The binder covered a largely nonpolar stretch of β-strands, with the helices and loops bordering it, on an ATP-binding cassette domain-containing protein from Streptosporangiales. Nothing was measured at the bench: all structures and effects on binding were computed predictions.

Target sequence: MAYLNPEATTPDLDEAAAAVGLQELVERLGGYETGIPPGGGDLSQGERQLITLARAYLSPAPVIVLDEATSHLDPATEARAENALATRSGTLIVIAHRITSAERAHQVLLLDGPVPLLGTHETLQTRSETYADLVGHWHT

Starting minibinder, 76 residues: QHHHERQIIFTGFGAKNPSVDFLMEPNKGDDPDSSILTITVTYYVEDKDGKEEEKVVTLIITVESKSLEILRIRNQ

Predicted structure:
Amino acid sequence: MAYLNPEATTPDLDEAAAAVGLQELVERLGGYETGIPPGGGDLSQGERQLITLARAYLSPAPVIVLDEATSHLDPATEARAENALATRSGTLIVIAHRITSAERAHQVLLLDGPVPLLGTHETLQTRSETYADLVGHWHT
Amino acid sequence: QHHHERQIIFTGFGAKNPSVDFLMEPNKGDDPDSSILTITVTYYVEDKDGKEEEKVVTLIITVESKSLEILRIRNQ
């Protein structure tokens, strides 16, 4: 069974692997049809996350939720994968641990304190001292 | 330009154990060609005494049913 998507064509699989940066791993695994044991075998946590993100890229679901789905990826790899998923139609929800995910967002829901704030990365910096401090800390 | 970019929900610091549920259903109100995506976010913050308090926030997103383009977002 194909570990990315058993219903996808080879061009679709190539697109997904290129989009999330999985091409080298796919080559090492011997293609798209390789069996992967439960628990991921010898794959690193970051490699398991990239496979999961490629599955999401190929999914026809109207809503995708990323919950700690990039936590073992470096910032550049995370940005590539999140940007790739943002090209899909439908809604992408990211429960982000890095402010750089919020910088990419169309809308940000800030869950700090008793009253959540909904805005953009730009407007939240003026509406929330906590958010502005977080952005300043991250970029200094 | 990316006029149809996806929404990203950021969990700021201070929030604990955030979780997200969603439900998409046809809009039976004023716009039959749209769907309503209801997103429920549950998270925890510390109160004045250091005890965890559960918070719930709901986002109501109107999407075009075929393209899934976001038409409106509101906080409930």

Each candidate was made from the incumbent, the best design up to that point, and compared with it. Mutations always refer to the binder.

## Candidate 1: I8T

I8, in the binder's first strand, only grazed target L92, V94, H106 and Q107. Threonine was predicted to leave the complex about as stable, and the starting design stayed. T8 was just as loosely engaged, near target L92, I93 and Q107, so there was probably little packing to lose.

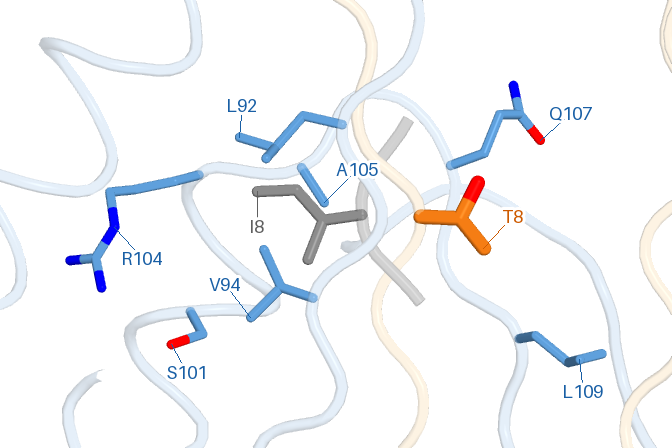
I8T, with the old side chain gray, the new one orange and target residues, including L92, V94 and Q107, blue. Each close-up shows one of several predicted models, with close polar atoms joined by dashes; the text counts only contacts that most of the models share.

## Candidate 2: L59W

Binder L59, in strand 4, rested on target L109 and L118. Tryptophan was predicted to destabilize the complex severely and was dropped. The variant could not be placed reliably, perhaps because an indole ring was too large to fit against those leucines.

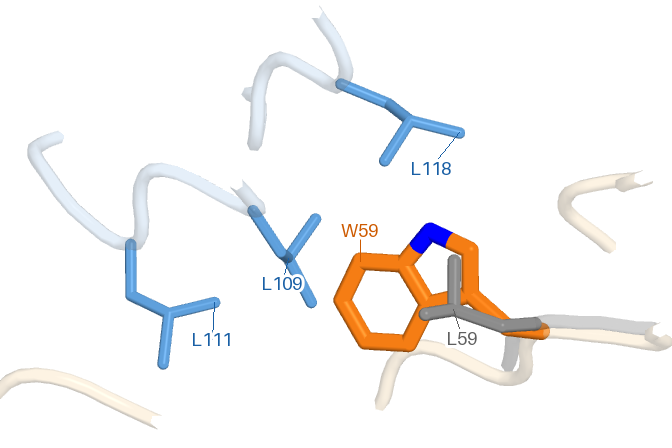
L59W laid onto the earlier design's pose, beside target L109, L111 and L118.

## Candidate 3: Q7R

Q7, in binder strand 1, brushed target L92, H106 and Q107. Predicted stability hardly moved with arginine, and the incumbent held. R7 packed against target L92, R104 and H106 and formed hydrogen bonds, including to N83, but its positive charge near R104 may have cancelled the gain.

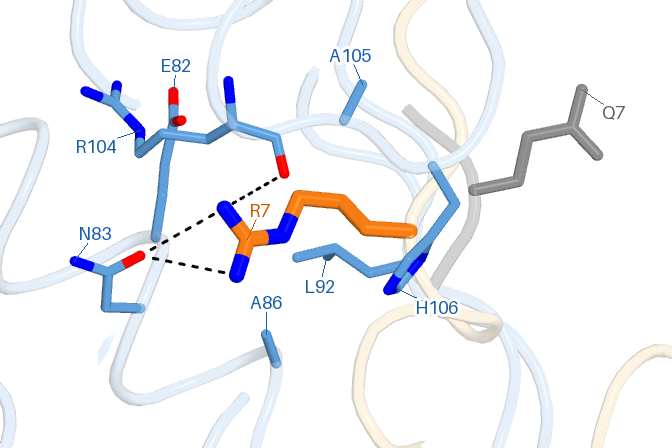
Q7R among target N83, L92, R104 and H106.

## Candidate 4: L37Y

In strand 3, binder L37 lay against target V63 and T91. A large predicted destabilization ruled out tyrosine. No dependable binding arrangement emerged, and the longer, rigid ring may have crowded a spot suited to leucine.

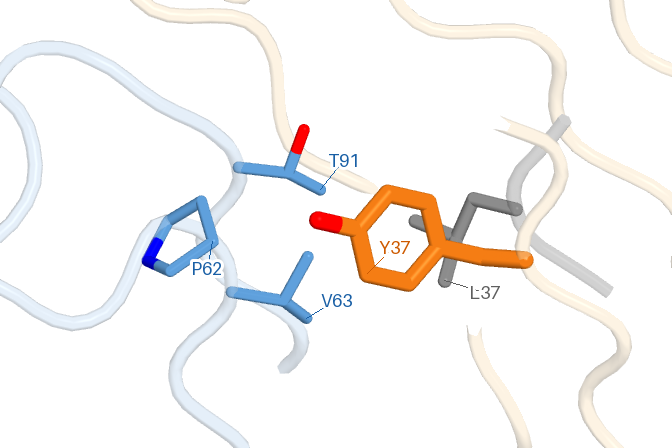
L37Y with target P62, V63 and T91.

## Candidate 5: T11I

Binder T11, in strand 1, scarcely reached target A96, L109 and L111. Isoleucine was predicted to stabilize the complex greatly, and this candidate became the incumbent.

I11 packed against target I95 and L109, and its backbone hydrogen-bonded to those of V94 and A96. The binder shifted: its Q7 paired with the backbone of target L92, and its F22 left target V63 for I93 and I95, while binder A15 and V20 lost some packing. Replacing a hydroxyl with more hydrocarbon probably suited these nonpolar neighbours and helped seat the strand.

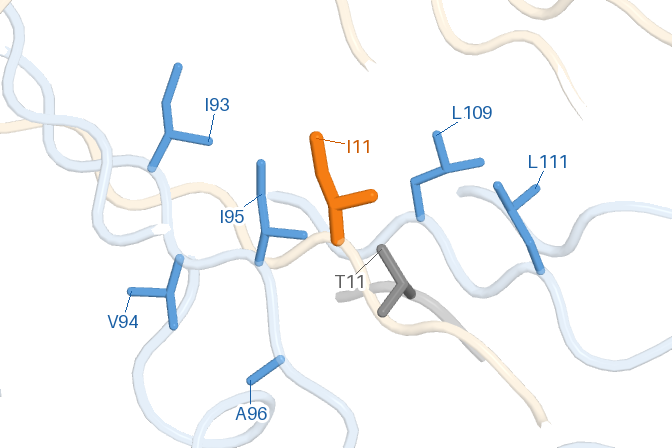
T11I amid target V94, I95, A96, L109 and L111.

## Candidate 6: I8H+I73V+N75F

Binder I8 now packed against target A86, L92, A105 and H106. I73, in binder strand 5, touched target T52 and A69, while binder loop residue N75 met target E68 and hydrogen-bonded to S71. All three also made backbone hydrogen bonds to the target.

The combination was predicted to destabilize the complex strongly and was discarded. With no trustworthy pose, the cause remained open: burial of a polar histidine, reduced packing by valine or loss of the asparagine's hydrogen bond could each have contributed.

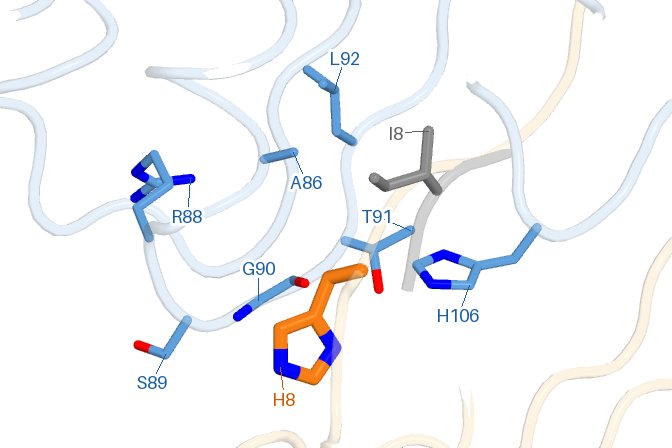
I8H near target A86, L92 and H106.

## Candidate 7: F10S

The ring of binder F10, in strand 1, sat among target V94, I99, S101 and A102. Serine was rejected, with a steep predicted loss of stability. S10 kept the backbone bonds to target Q107 and L109 but packed only against A102. The binder shifted, and its I9 and F22 both lost target I93. A polar hydroxyl in a mostly nonpolar site, with nothing to make up for the missing ring, may have been responsible.

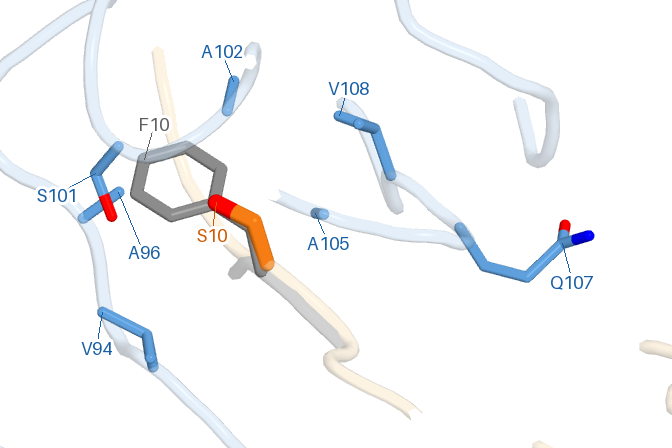
F10S beside target V94, S101 and A102.

## Candidate 8: G14Q

G14, in a binder loop, hydrogen-bonded through its backbone to target H97 and L111. Glutamine was predicted to destabilize the complex heavily and was not kept. Q14 touched target D112 but lost both bonds, and the binder moved. The loop may have needed glycine's small size or backbone freedom.

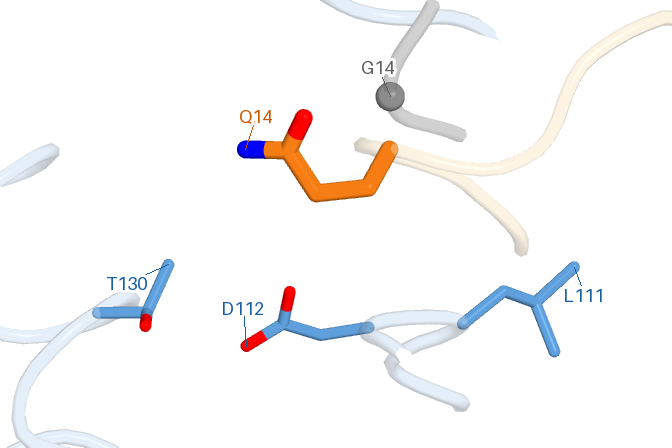
G14Q with target L111, D112 and T130.

## Candidate 9: I8T

This mutation returned in a binder carrying T11I, where I8 contacted target A86, L92, A105 and H106. It was predicted to stabilize the complex and was carried forward.

T8 kept the packing with target L92 and A105 and the backbone bonds to H106 and Q107. Elsewhere, binder F13 gained target E68, and binder V41 gained target L109. Threonine is smaller yet still β-branched and favors strands, so it may have eased the fit. The contrast with candidate 1 suggested that its value depended on how strand 1 was seated.

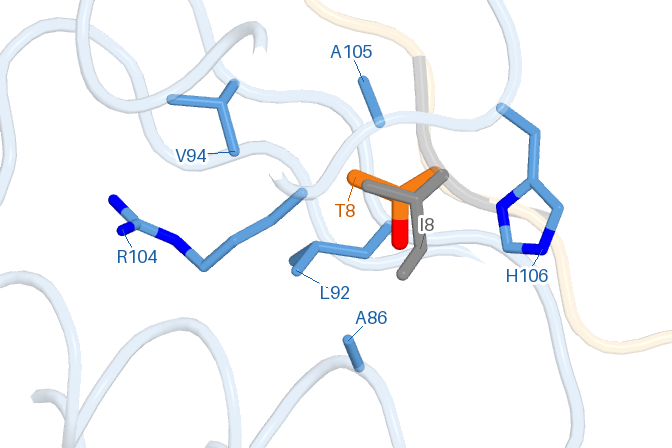
I8T against target A86, L92, A105 and H106.

## Candidate 10: S67R

Binder loop residue S67 touched target P62. Arginine made no appreciable difference to predicted stability, so serine stayed. R67 also reached target P60, probably too peripheral a contact to matter.

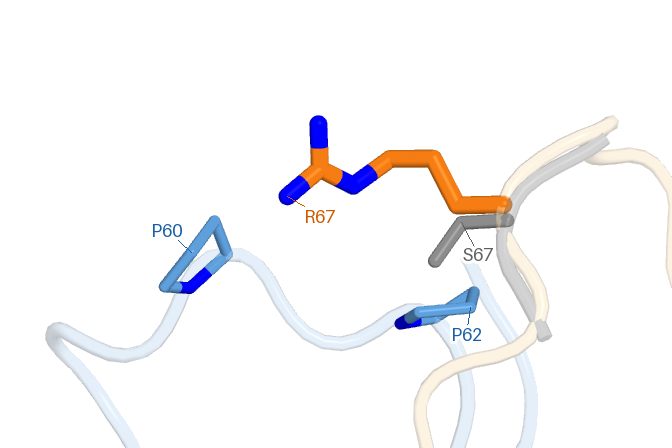
S67R next to target P60 and P62.

## Candidate 11: F10A+K55V+L71D

Binder F10 lay among target V94, A96, I99, S101 and A102. K55, in binder strand 4, skimmed target P114, and L71, in binder strand 5, leaned on target A56. Together the mutations were predicted to stabilize the complex, and all three entered the incumbent.

A10 packed only against target A102, while V55 covered target P114 and P116. D71 hydrogen-bonded to target S59 and touched I64. Backbone pairing persisted at binder positions 10 and 71, and binder I11 traded target I95 for I93 and L111. Nonpolar alanine may have been easier to accommodate than serine, or the other mutations may have paid for the lost ring. None was tested alone.

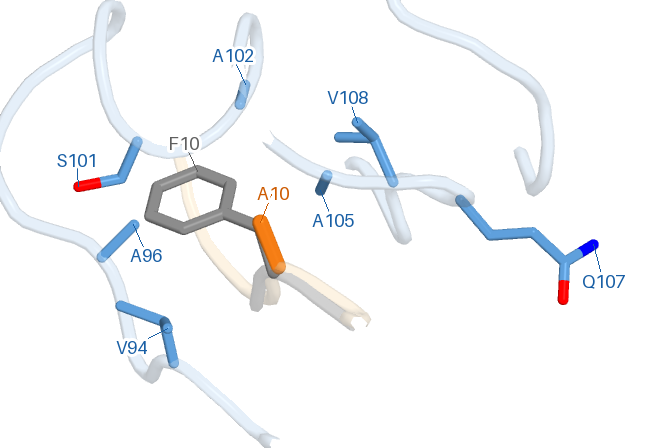
F10A among target V94, A96, S101 and A102.

## Candidate 12: V63W

The binder's V63, in strand 4, packed against the target's P62 and V63. Tryptophan was predicted to destabilize the complex and was set aside. W63 gave up both partners for target G90, suggesting that the ring could not fit where valine had.

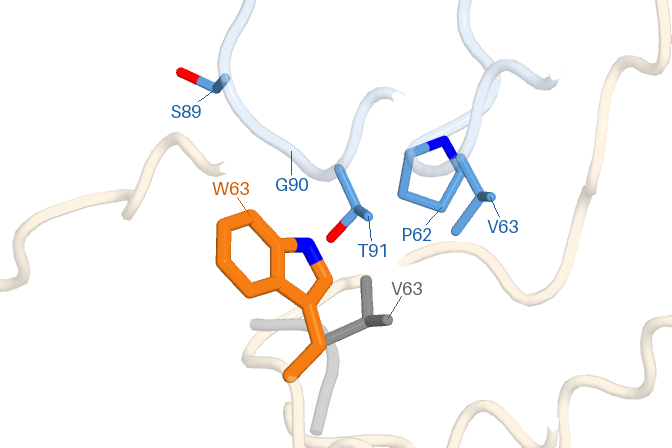
Binder V63W near target P62, V63 and G90.

## Candidate 13: N75S

By now binder N75 only lightly touched target Q49, D67, E68 and H72. The prediction for serine was neutral, leaving the incumbent in place. S75 paired with the backbone of target D67 and packed against E68, contacts that perhaps counted for little so near the binder's end.

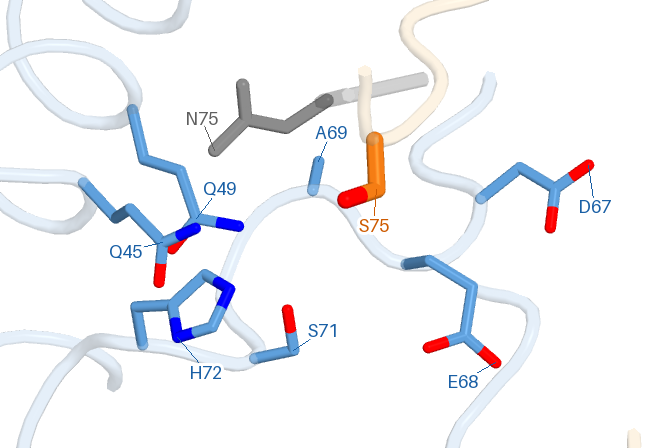
N75S with target Q49, D67, E68 and H72.

## Candidate 14: S67K

Binder S67 still rested on target P62. Lysine was predicted neither to stabilize nor to destabilize the complex, and was not adopted. K67 added a hydrogen bond to the backbone of target P60, while binder V63 lost target P62. As with arginine, this loop position seemed tolerant.

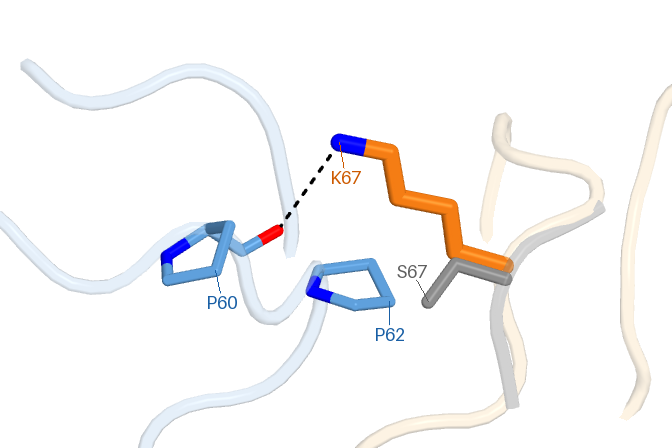
S67K beside target P60 and P62.

## Candidate 15: I9V

In strand 1, binder I9 packed against target I93 and paired with the backbones of L92 and V94. Computed stability was much the same with valine, and isoleucine remained. V9 preserved those contacts and added target Q107, so either β-branched residue apparently served.

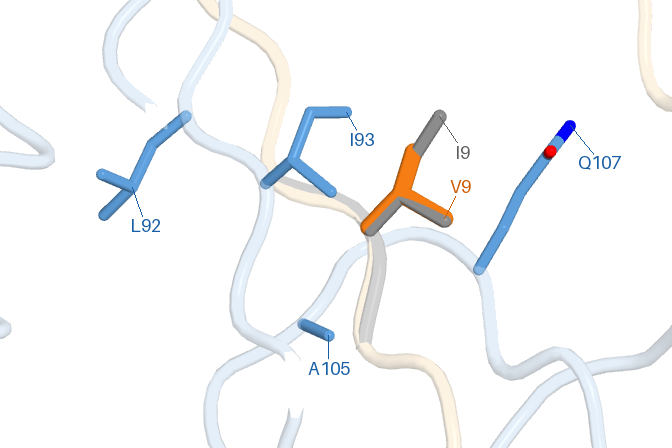
I9V by target L92, I93 and Q107.

## Candidate 16: F22H+V63A+R72Q

F22, in binder strand 2, covered target V65 and I93, and binder V63 met target P62 and V63. R72, in binder strand 5, touched target V65 and formed a salt bridge with D67. This set was predicted to destabilize the complex sharply and went no further.

H22 moved to target V63, A63 had no lasting contact, and Q72 merely grazed target P114. Weaker nonpolar packing and the missing salt bridge were both plausible causes, but their shares could not be separated.

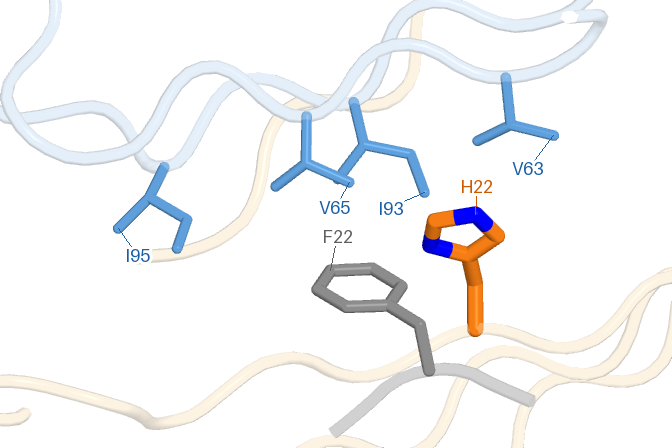
F22H with target V63, V65, I93 and I95.

## Candidate 17: V57L

Binder V57, in strand 4, lay on target L109 and P116. Leucine left predicted stability essentially level and was not retained. L57 kept both partners, and although contacts changed elsewhere, the site seemed to have room for a slightly larger side chain.

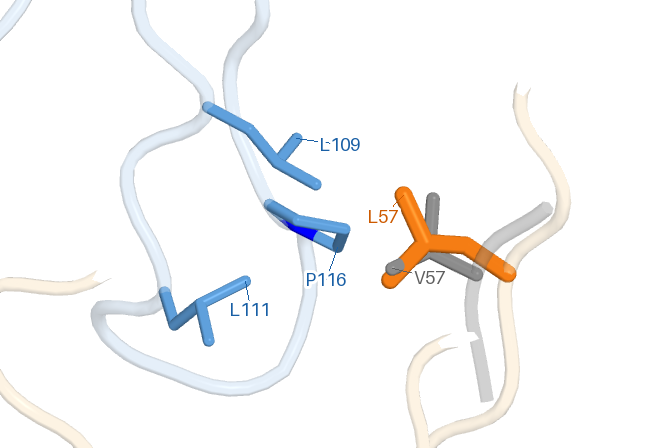
V57L against target L109, L111 and P116.

## Candidate 18: P18R

P18, in a binder loop, contacted target L111. With arginine the modelled complex was about equally stable, and the incumbent stood. R18 kept that contact and formed a salt bridge with target E68, a gain possibly offset by losing proline's rigidity.

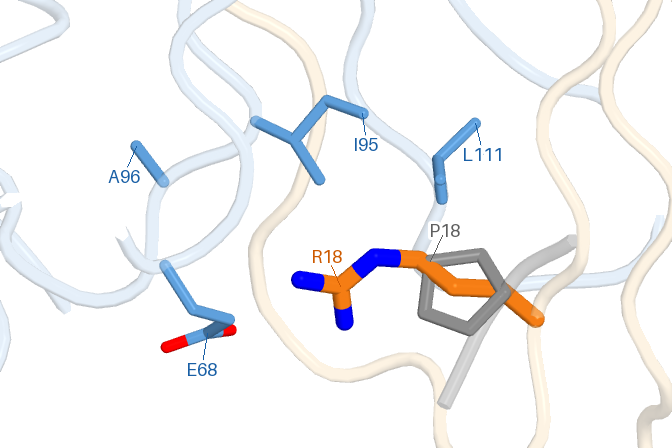
P18R near target E68 and L111.

## Candidate 19: R6K

Binder R6, in strand 1, packed against target T87 and R88 and hydrogen-bonded to the T87 backbone. No real change in stability was predicted for lysine, and arginine stayed. K6 kept the packing without the bond, which therefore probably contributed little.

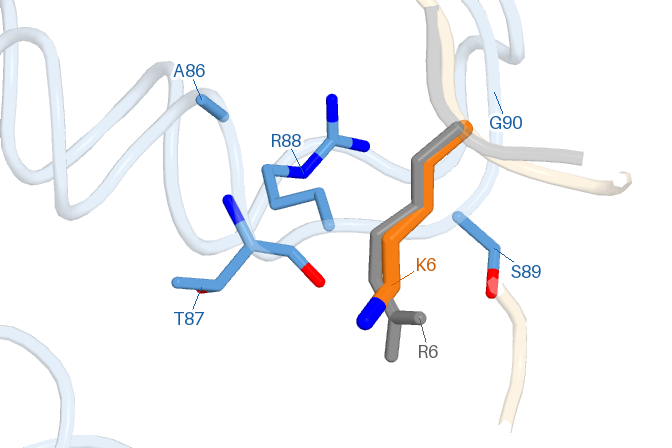
R6K alongside target T87 and R88.

## The final design

Candidate 11 was the best overall, carrying I8T+F10A+T11I+K55V+L71D. Relative to the start, these mutations were predicted to stabilize the complex greatly, and the interface was modelled with confidence.

Final sequence: QHHHERQTIAIGFGAKNPSVDFLMEPNKGDDPDSSILTITVTYYVEDKDGKEEEVVVTLIITVESKSLEIDRIRNQ

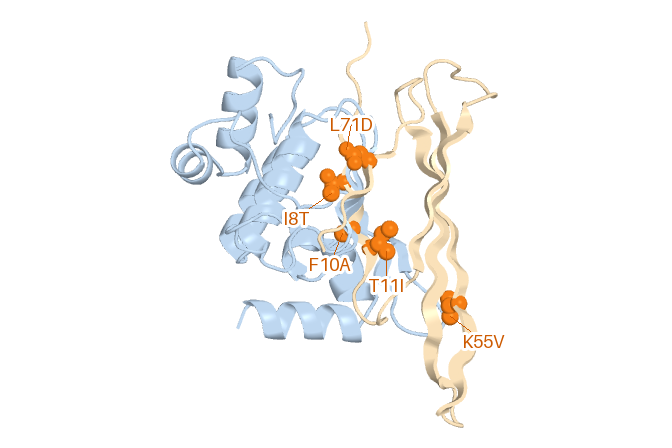
The whole final complex, with the target pale blue, the binder pale orange and side chains that differ from the start as orange spheres.

## What the target wanted

The predictions favored a binder that paired backbones with the target. Binder strand 1 bonded to target L92, V94 and A96 as well as Q107, L109 and L111, while strand 5 bonded to target V63, V65 and D67. The clearest preference was for nonpolar isoleucine at binder position 11, with threonine favored at 8 once it was present, and glycine at 14. Alanine at 10, valine at 55 and aspartate at 71 were supported only as a set.

Around these strands, the predictions favored moderately sized aliphatic side chains at binder positions 37, 59 and 63. They also favored keeping binder F22 over target V65 and I93 and binder R72 opposite target D67, though that evidence came from a combined change.

The changes to avoid in the binder were bulky aromatics at 37, 59 or 63, serine at 10 and glutamine at 14. Conservative swaps at 6, 9 and 57 were tolerated, and extra hydrogen bonds or salt bridges at 7, 18, 67 and 75 brought no predicted gain.